Substitutions in a minibinder against a Klebsiella DUF551 protein

The target is a DUF551 domain-containing protein from Klebsiella pneumoniae, and the sequence used may be just one domain of it.

Target sequence: MLAAAPHDNPALNSLQSVDSVAGKWIPVSEQMPEVGDIVLTAIGCGVTVGETECTATGFRFFTSVISGRELPATHWMPLPAAPQEVK

Starting binder, 92 residues: SSKKEKALEALERAITWWASGELDEAVEEMGGSPATALSVVSQLMQLALKKGASKEEIEEKIEEKAEEVAEVYPEKEERAEEVVEELKEVLS

Predicted complex (target, then binder):
């Protein structure tokens, strides 16, 4: 009398398109990161690295980490912490 | 300096996420080209150098973080080796 518990929980089969779309990229219209944060920015098909800055009146914007010039963006995301659960 | 530490922390995170494949996924979601992940990490390497990190410090972080990913997730070993190779080429 043998009972086998199949181990069939493949991570690839549960591709969560909701995860890969929602919850990663944040519209700048909804939220901006803290001043000084280094983040990924996106506009159109362009993805790059920006630093978050603030005007004298409190408006936040991004600048290029290389040139320091203003960096237009529609979306951003934080650089994630170490991926302990890399999948 | 504290700006050096911030740049190195950002670099470490970017290397780790690139070795895991998740940085490429984030870039792809926005329609970015395959070369974008290398560009992101390369910009952070340049920032770290500008803030006072040495090439030796950066190379050490590249190897350390890629090795950590490969040790924790052996299925990512080939990916991590590719990341190390590409970043060392940029750094040299």
């Amino acid at each position: 009398m043998l009972a086998a518990a199949p181990h069939d929980n493949p991570a690839l089969n549960s591709l969560q398109s909701v995860d890969s779309v929602a919850g990663k990229w944040i519209p700048v219209s909804e939220q901006m990161p803290e001043v000084g944060d280094i983040v990924l920015t996106a506009i159109g098909c362009g993805v790059t690295v920006g630093e978050t800055e603030c005007t004298a009146t409190g408006f936040r914007f991004f600048t290029s980490v290389i040139s320091g010039r203003e960096l237009p963006a529609t979306h951003w995301m934080p650089l994630p912490a170490a991926p302990q659960e890399v999948k | 300096s504290s700006k050096k530490e911030k740049a190195l922390e950002a670099l470490e995170r970017a290397i780790t996420w690139w070795a895991s494949g998740e940085l490429d996924e984030a870039v792809e979601e926005m329609g970015g080209s395959p070369a974008t992940a290398l560009s992101v990490v390369s910009q952070l390497m340049q920032l770290a150098l500008k803030k006072g990190a040495s090439k030796e410090e950066i190379e050490e972080k590249i190897e350390e973080k890629a090795e950590e990913v490969a040790e924790v997730y052996p299925e990512k070993e080939e990916r991590a080796e590719e990341v190390v190779e590409e970043l060392k080429e940029v750094l040299s």

The site combined largely nonpolar strand residues, including the target's I38, L40, V47, V49 and M77, with loops carrying W25, V65, I66 and the stretch from L79 to E85. The starting binder met it with its first three helices. All structures and binding effects here were computed, and none was measured. Each trial was built on and compared with the reference, meaning the best design up to that point.

Trial 1 introduced T16S, K65M and E68K, and this binder was predicted to engage the target more tightly than the starting design. In helix 1, T16 had rested on target P83, and the smaller serine touched A82 as well. Binder positions 65 and 68 in helix 4, previously without steady contact, now grazed target A82 and Q84 respectively. A closer fit to this loop may have helped, though no single substitution could be credited. All three entered the reference.

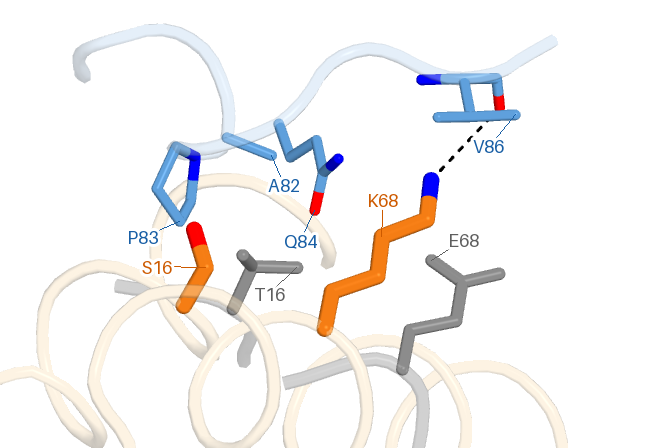
T16S and E68K near target A82, P83 and Q84, with old side chains gray, new ones orange and target residues blue. In every panel, a dashed line is a polar contact in that particular model; only those that persist from model to model count as bonds in the text.

Trial 2 made A26G and Q43S, and predicted affinity fell sharply. Glycine in helix 2 kept the backbone hydrogen bond to target W25 but lost alanine's packing against W25 and M77. In helix 3, Q43 had hydrogen-bonded to target T48 and lain against V49 and I66, whereas serine reached only I66. Both shortened side chains gave up contacts, so either could have been responsible.

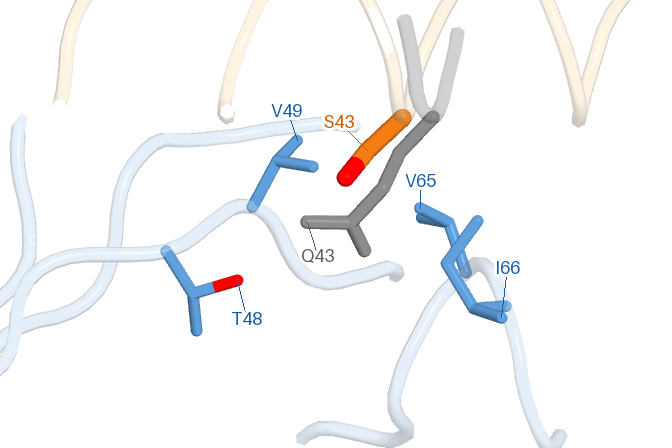
Q43S with target T48, V49, V65 and I66.

Trial 3 tested K51Y, which in silico lowered affinity. This helix 3 lysine had no steady target contact, and tyrosine only brushed target E51, while binder V40 lost its contact with target V49. Removing a positive charge near a glutamate may also have cost something.

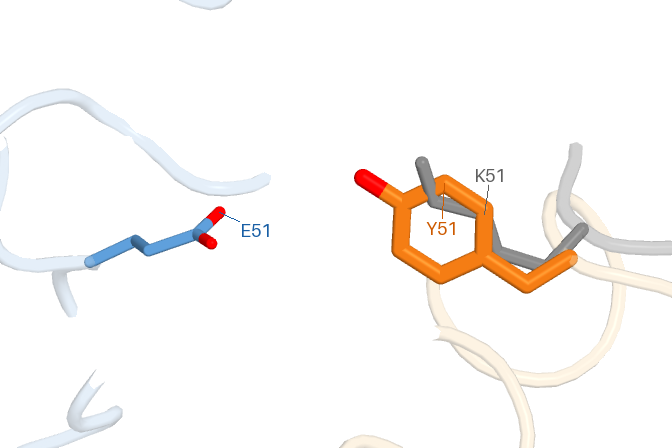
K51Y beside target E51.

Trial 4, K6R, came out as a neutral change in predicted binding. The helix 1 lysine had hydrogen-bonded to the backbone of target G36, while arginine made only glancing contact with G36 and I38. That bond apparently mattered little, at least with the positive charge retained. The reference kept lysine.

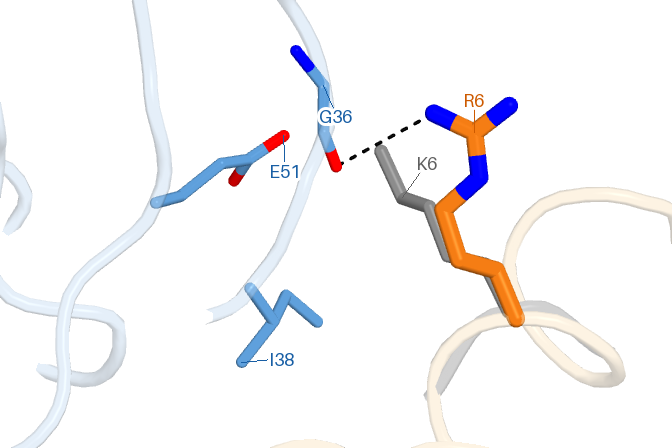
K6R with target G36, I38 and E51.

Trial 5 paired R13M with M30L, giving a binder predicted to hold the target far less tightly than the reference. R13 in helix 1 had lain along target L79, P80 and A81 and hydrogen-bonded to the L79 backbone. Methionine, which has no side-chain donor, lost that bond and the A81 contact. In helix 2, leucine kept M30's contacts with target W25 and A42 but missed V47. The pair left open how the cost was divided.

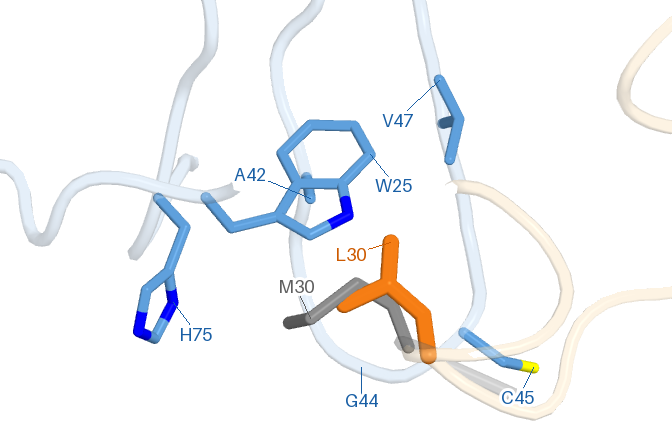
M30L among target W25, A42, V47 and H75.

Trial 6 made G31W, and modelled affinity slipped. This binder loop glycine had only skimmed target C45. Tryptophan covered target W25, A42, G44 and C45 and hydrogen-bonded to the G44 backbone. However, binder L23, E29 and M30 lost their contacts with target L40, W25 and V47 respectively, suggesting that the bulky ring was accommodated at the expense of helix 2.

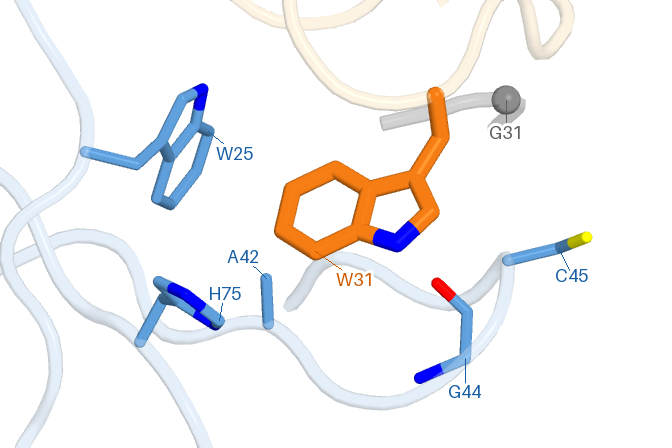
G31W with target W25, A42, G44 and C45.

Trial 7 combined W18Y and V84A, which by calculation should raise affinity. Neither binder position, in helix 1 and helix 5 respectively, touched the target steadily before or after, so the contacts did not explain the gain. Both substitutions were carried forward.

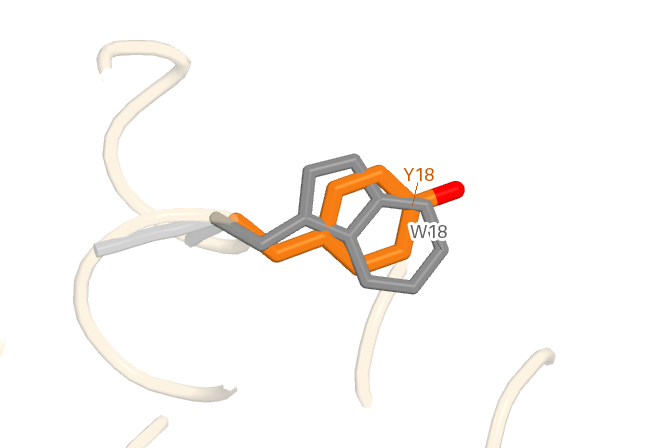
W18Y, with no target residue close enough to be drawn.

For trial 8, M30L with S33D, the prediction was essentially no change. M30 had reached target W25, A42, V47 and H75, but leucine retained only W25, and binder A26 lost its backbone hydrogen bond to W25. Binder loop position 33 had no steady contact as either residue. Unless aspartate compensated indirectly, M30L was more tolerable than its lost contacts implied. Neither was kept.

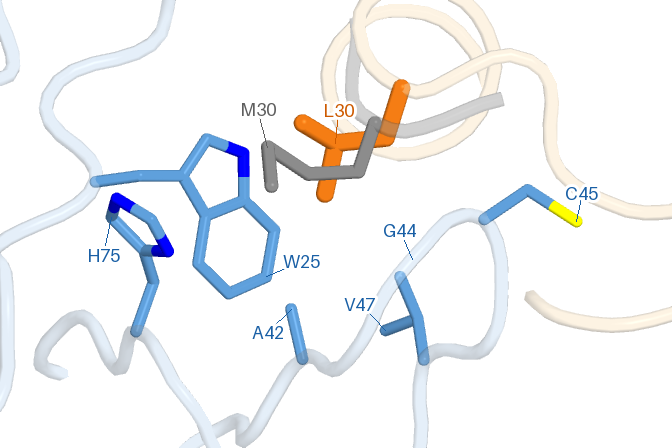
M30L with target W25, A42, V47 and H75.

Trial 9 introduced R13K and L47A, and this binder was expected to engage the target less tightly. Lysine preserved the charge and the packing along target L79, P80 and A81, but not the hydrogen bond to the L79 backbone. Alanine in helix 3 still touched target V65, as leucine had. The missing bond was a plausible cause, although the smaller nonpolar surface at binder position 47 could have contributed.

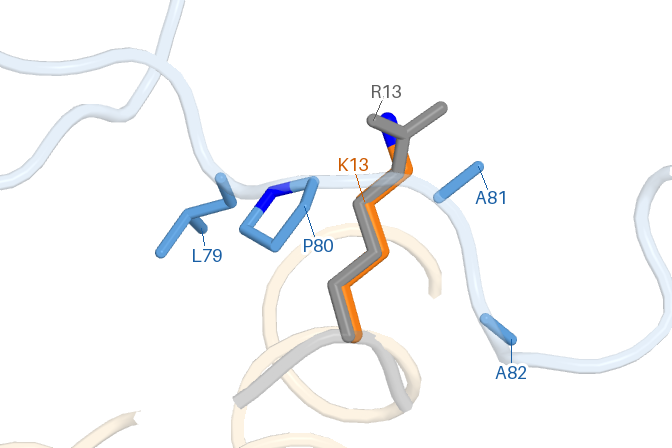
R13K along target L79, P80, A81 and A82.

Trial 10 made A10S, M30L and L44K, and predicted affinity dropped steeply. No reliable bound arrangement emerged, so the new contacts could not be read. Previously, A10 in helix 1 had sat against target I38, and L44 in helix 3 against target V49. Since M30L had been tolerated in trial 8, suspicion fell on placing a hydroxyl or a charge against these nonpolar strand residues.

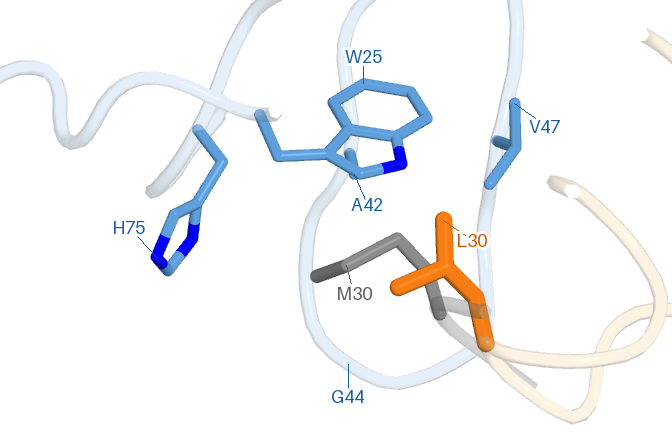
M30L overlaid on the reference's pose, with target W25, A42, V47 and H75.

Trial 11 tested L47M, which in silico left affinity about the same. Methionine kept leucine's contact with target V65 and also reached I38. Elsewhere, binder K6 formed a salt bridge with target E51, and binder K50 hydrogen-bonded to the target's I66 backbone. These additions brought no clear benefit, and leucine stayed.

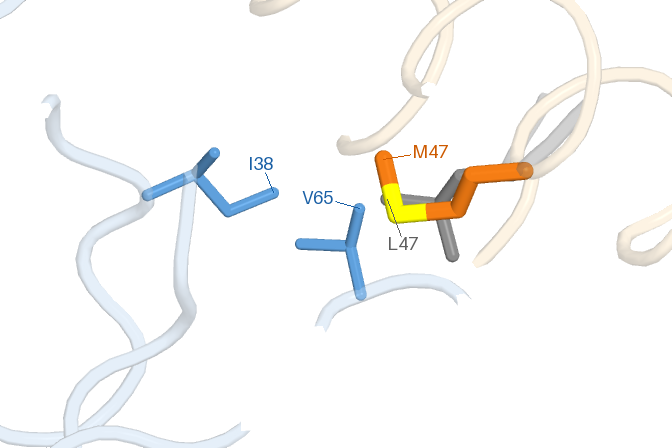
L47M with target I38 and V65.

Trial 12, W17F, was a predicted improvement. In the reference, this helix 1 tryptophan lay against target L40, M77 and P80, and phenylalanine met the same residues. Binder K6 gained contact with target I38 and a salt bridge to E51, and binder V69 settled against target P83. The smaller ring may have suited this nonpolar patch and let the binder seat better, since similar K6 contacts had brought no clear gain in trial 11. F17 joined the reference.

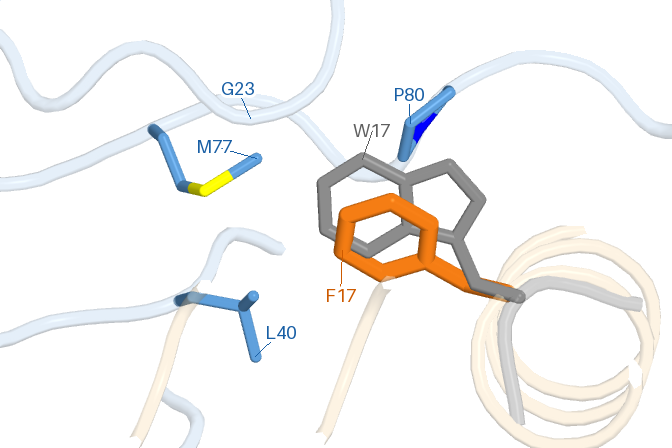
W17F with target L40, M77 and P80.

Trial 13 combined L23I, L44K and K68T, and the binder was predicted to engage far more weakly than the reference. The model could not place it with confidence. Beforehand, L23 in helix 2 had contacted target L40, L44 had contacted target V49, and K68 had grazed target P83. L44K was shared with trial 10, which pointed to the cost of burying a charge on the strands, though it was never tested alone.

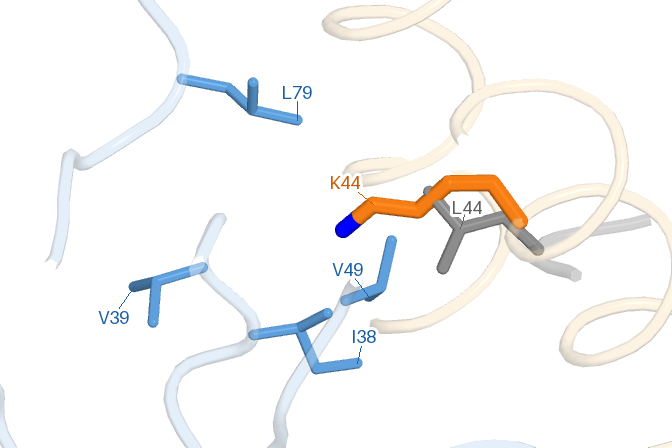
L44K near target I38, V39, V49 and L79.

Trial 14 made R13G, E29D and K68L, and computed affinity declined. Glycine lost arginine's hydrogen bond and nearly all its packing, leaving a faint contact with target P80. In helix 2, E29 had leaned on target W25, whereas the shorter aspartate only skimmed W25 and G23. Leucine lost K68's light touch on target P83. Stripping binder position 13 was a likely contributor, but all three substitutions thinned the interface.

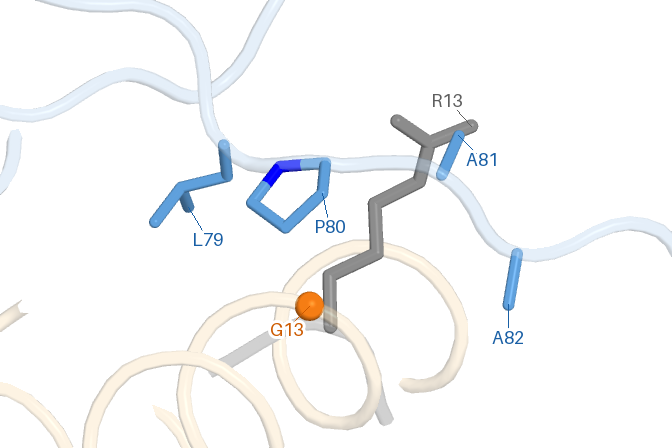
R13G beside target L79, P80, A81 and A82.

Trial 15 introduced F17I, Q43L and L44M, which by calculation should lower affinity greatly. Isoleucine kept target P80 but lost the ring's contacts with L40 and M77. Leucine could not make Q43's hydrogen bond to target T48, and it also lost V49 while retaining I66. Methionine kept L44's contact with target V49 and added I38. The losses at binder positions 17 and 43 looked the likelier causes, without being separable.

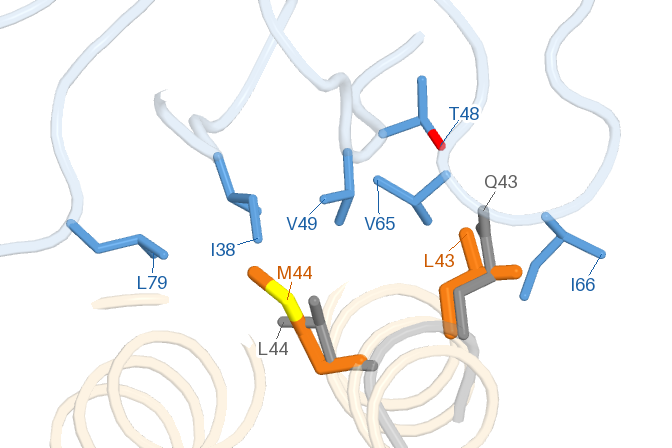
Q43L and L44M with target I38, T48, V49 and I66.

Trial 16, R13V alone, was a predicted setback. Valine still met target L79 and P80 but lost A81 and the hydrogen bond to the L79 backbone, and binder S16 lost contact with target A82. This isolated a cost of replacing the arginine, probably because its length and polar tip together suited the target loop.

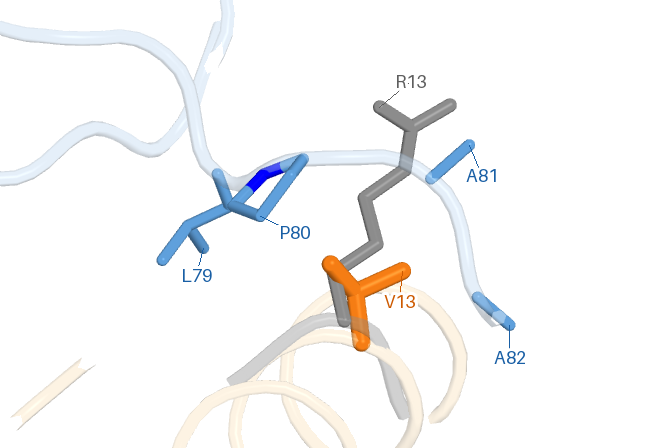
R13V along target L79, P80, A81 and A82.

Trial 17 tested Y73W, and this binder was expected to hold the target about as tightly as the reference. The binder loop tyrosine had only brushed target P83. Tryptophan packed against it, but binder V69 lost its own contact there, so one contact seemed to replace another. Tyrosine was retained.

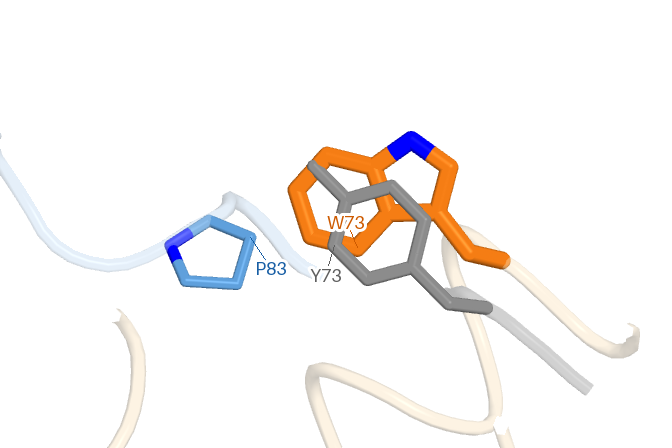
Y73W beside target P83.

Trial 18 made R13M, G32F and Y73I, and modelled affinity went down. Methionine followed target L79, P80 and A81 without arginine's hydrogen bond, and isoleucine lost Y73's slight contact with target P83. Binder loop residue G32 had grazed target C45, while phenylalanine spread over target A42 and G44 through V47. Meanwhile, binder F17 and L23 both lost contact with target L40. As with G31W, added loop bulk may have unsettled existing packing, though the missing arginine could also explain the decline.

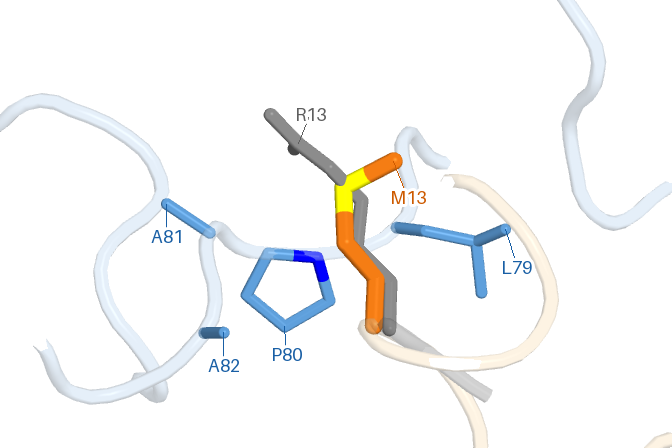
R13M along target L79, P80, A81 and A82.

The best design overall came from trial 12 and carried T16S, W17F, W18Y, K65M, E68K and V84A. It was predicted to bind far better than the start, with a confidently modelled interface.

Final sequence: SSKKEKALEALERAISFYASGELDEAVEEMGGSPATALSVVSQLMQLALKKGASKEEIEEKIEEMAEKVAEVYPEKEERAEEVAEELKEVLS

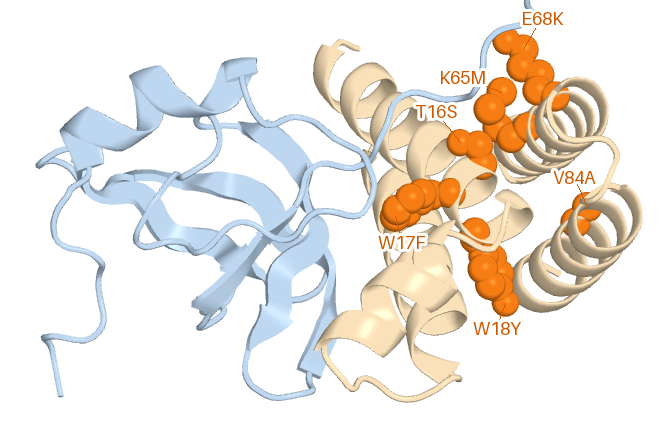
The final complex, with the target pale blue, the binder pale orange and side chains that differ from the start as orange spheres.

For this target, the predictions favored nonpolar packing across the strands, supported by well-placed hydrogen bonds. The clearest preferences were arginine at binder position 13, bonding to the target's L79 backbone, and phenylalanine at 17, against target L40, M77 and P80. Every variant replacing R13 lost that bond and was predicted to bind less well. Evidence from combined substitutions also favored binder Q43 for its bond to target T48, small nonpolar A10 against target I38, A26 against target W25, and leucine at 44 against target V49. The best design also had binder S16 against target A82 and P83, and binder L23 and V40 against target L40. Binder positions 6, 47 and 73 accepted similar side chains, and 30 apparently did too.

The predictions argued against a charge at binder position 44, tyrosine at 51, shortening 26 and 43 together, and a large ring at 31 or possibly 32. Extra contacts did not reliably improve predicted binding, particularly when existing packing was lost along the way.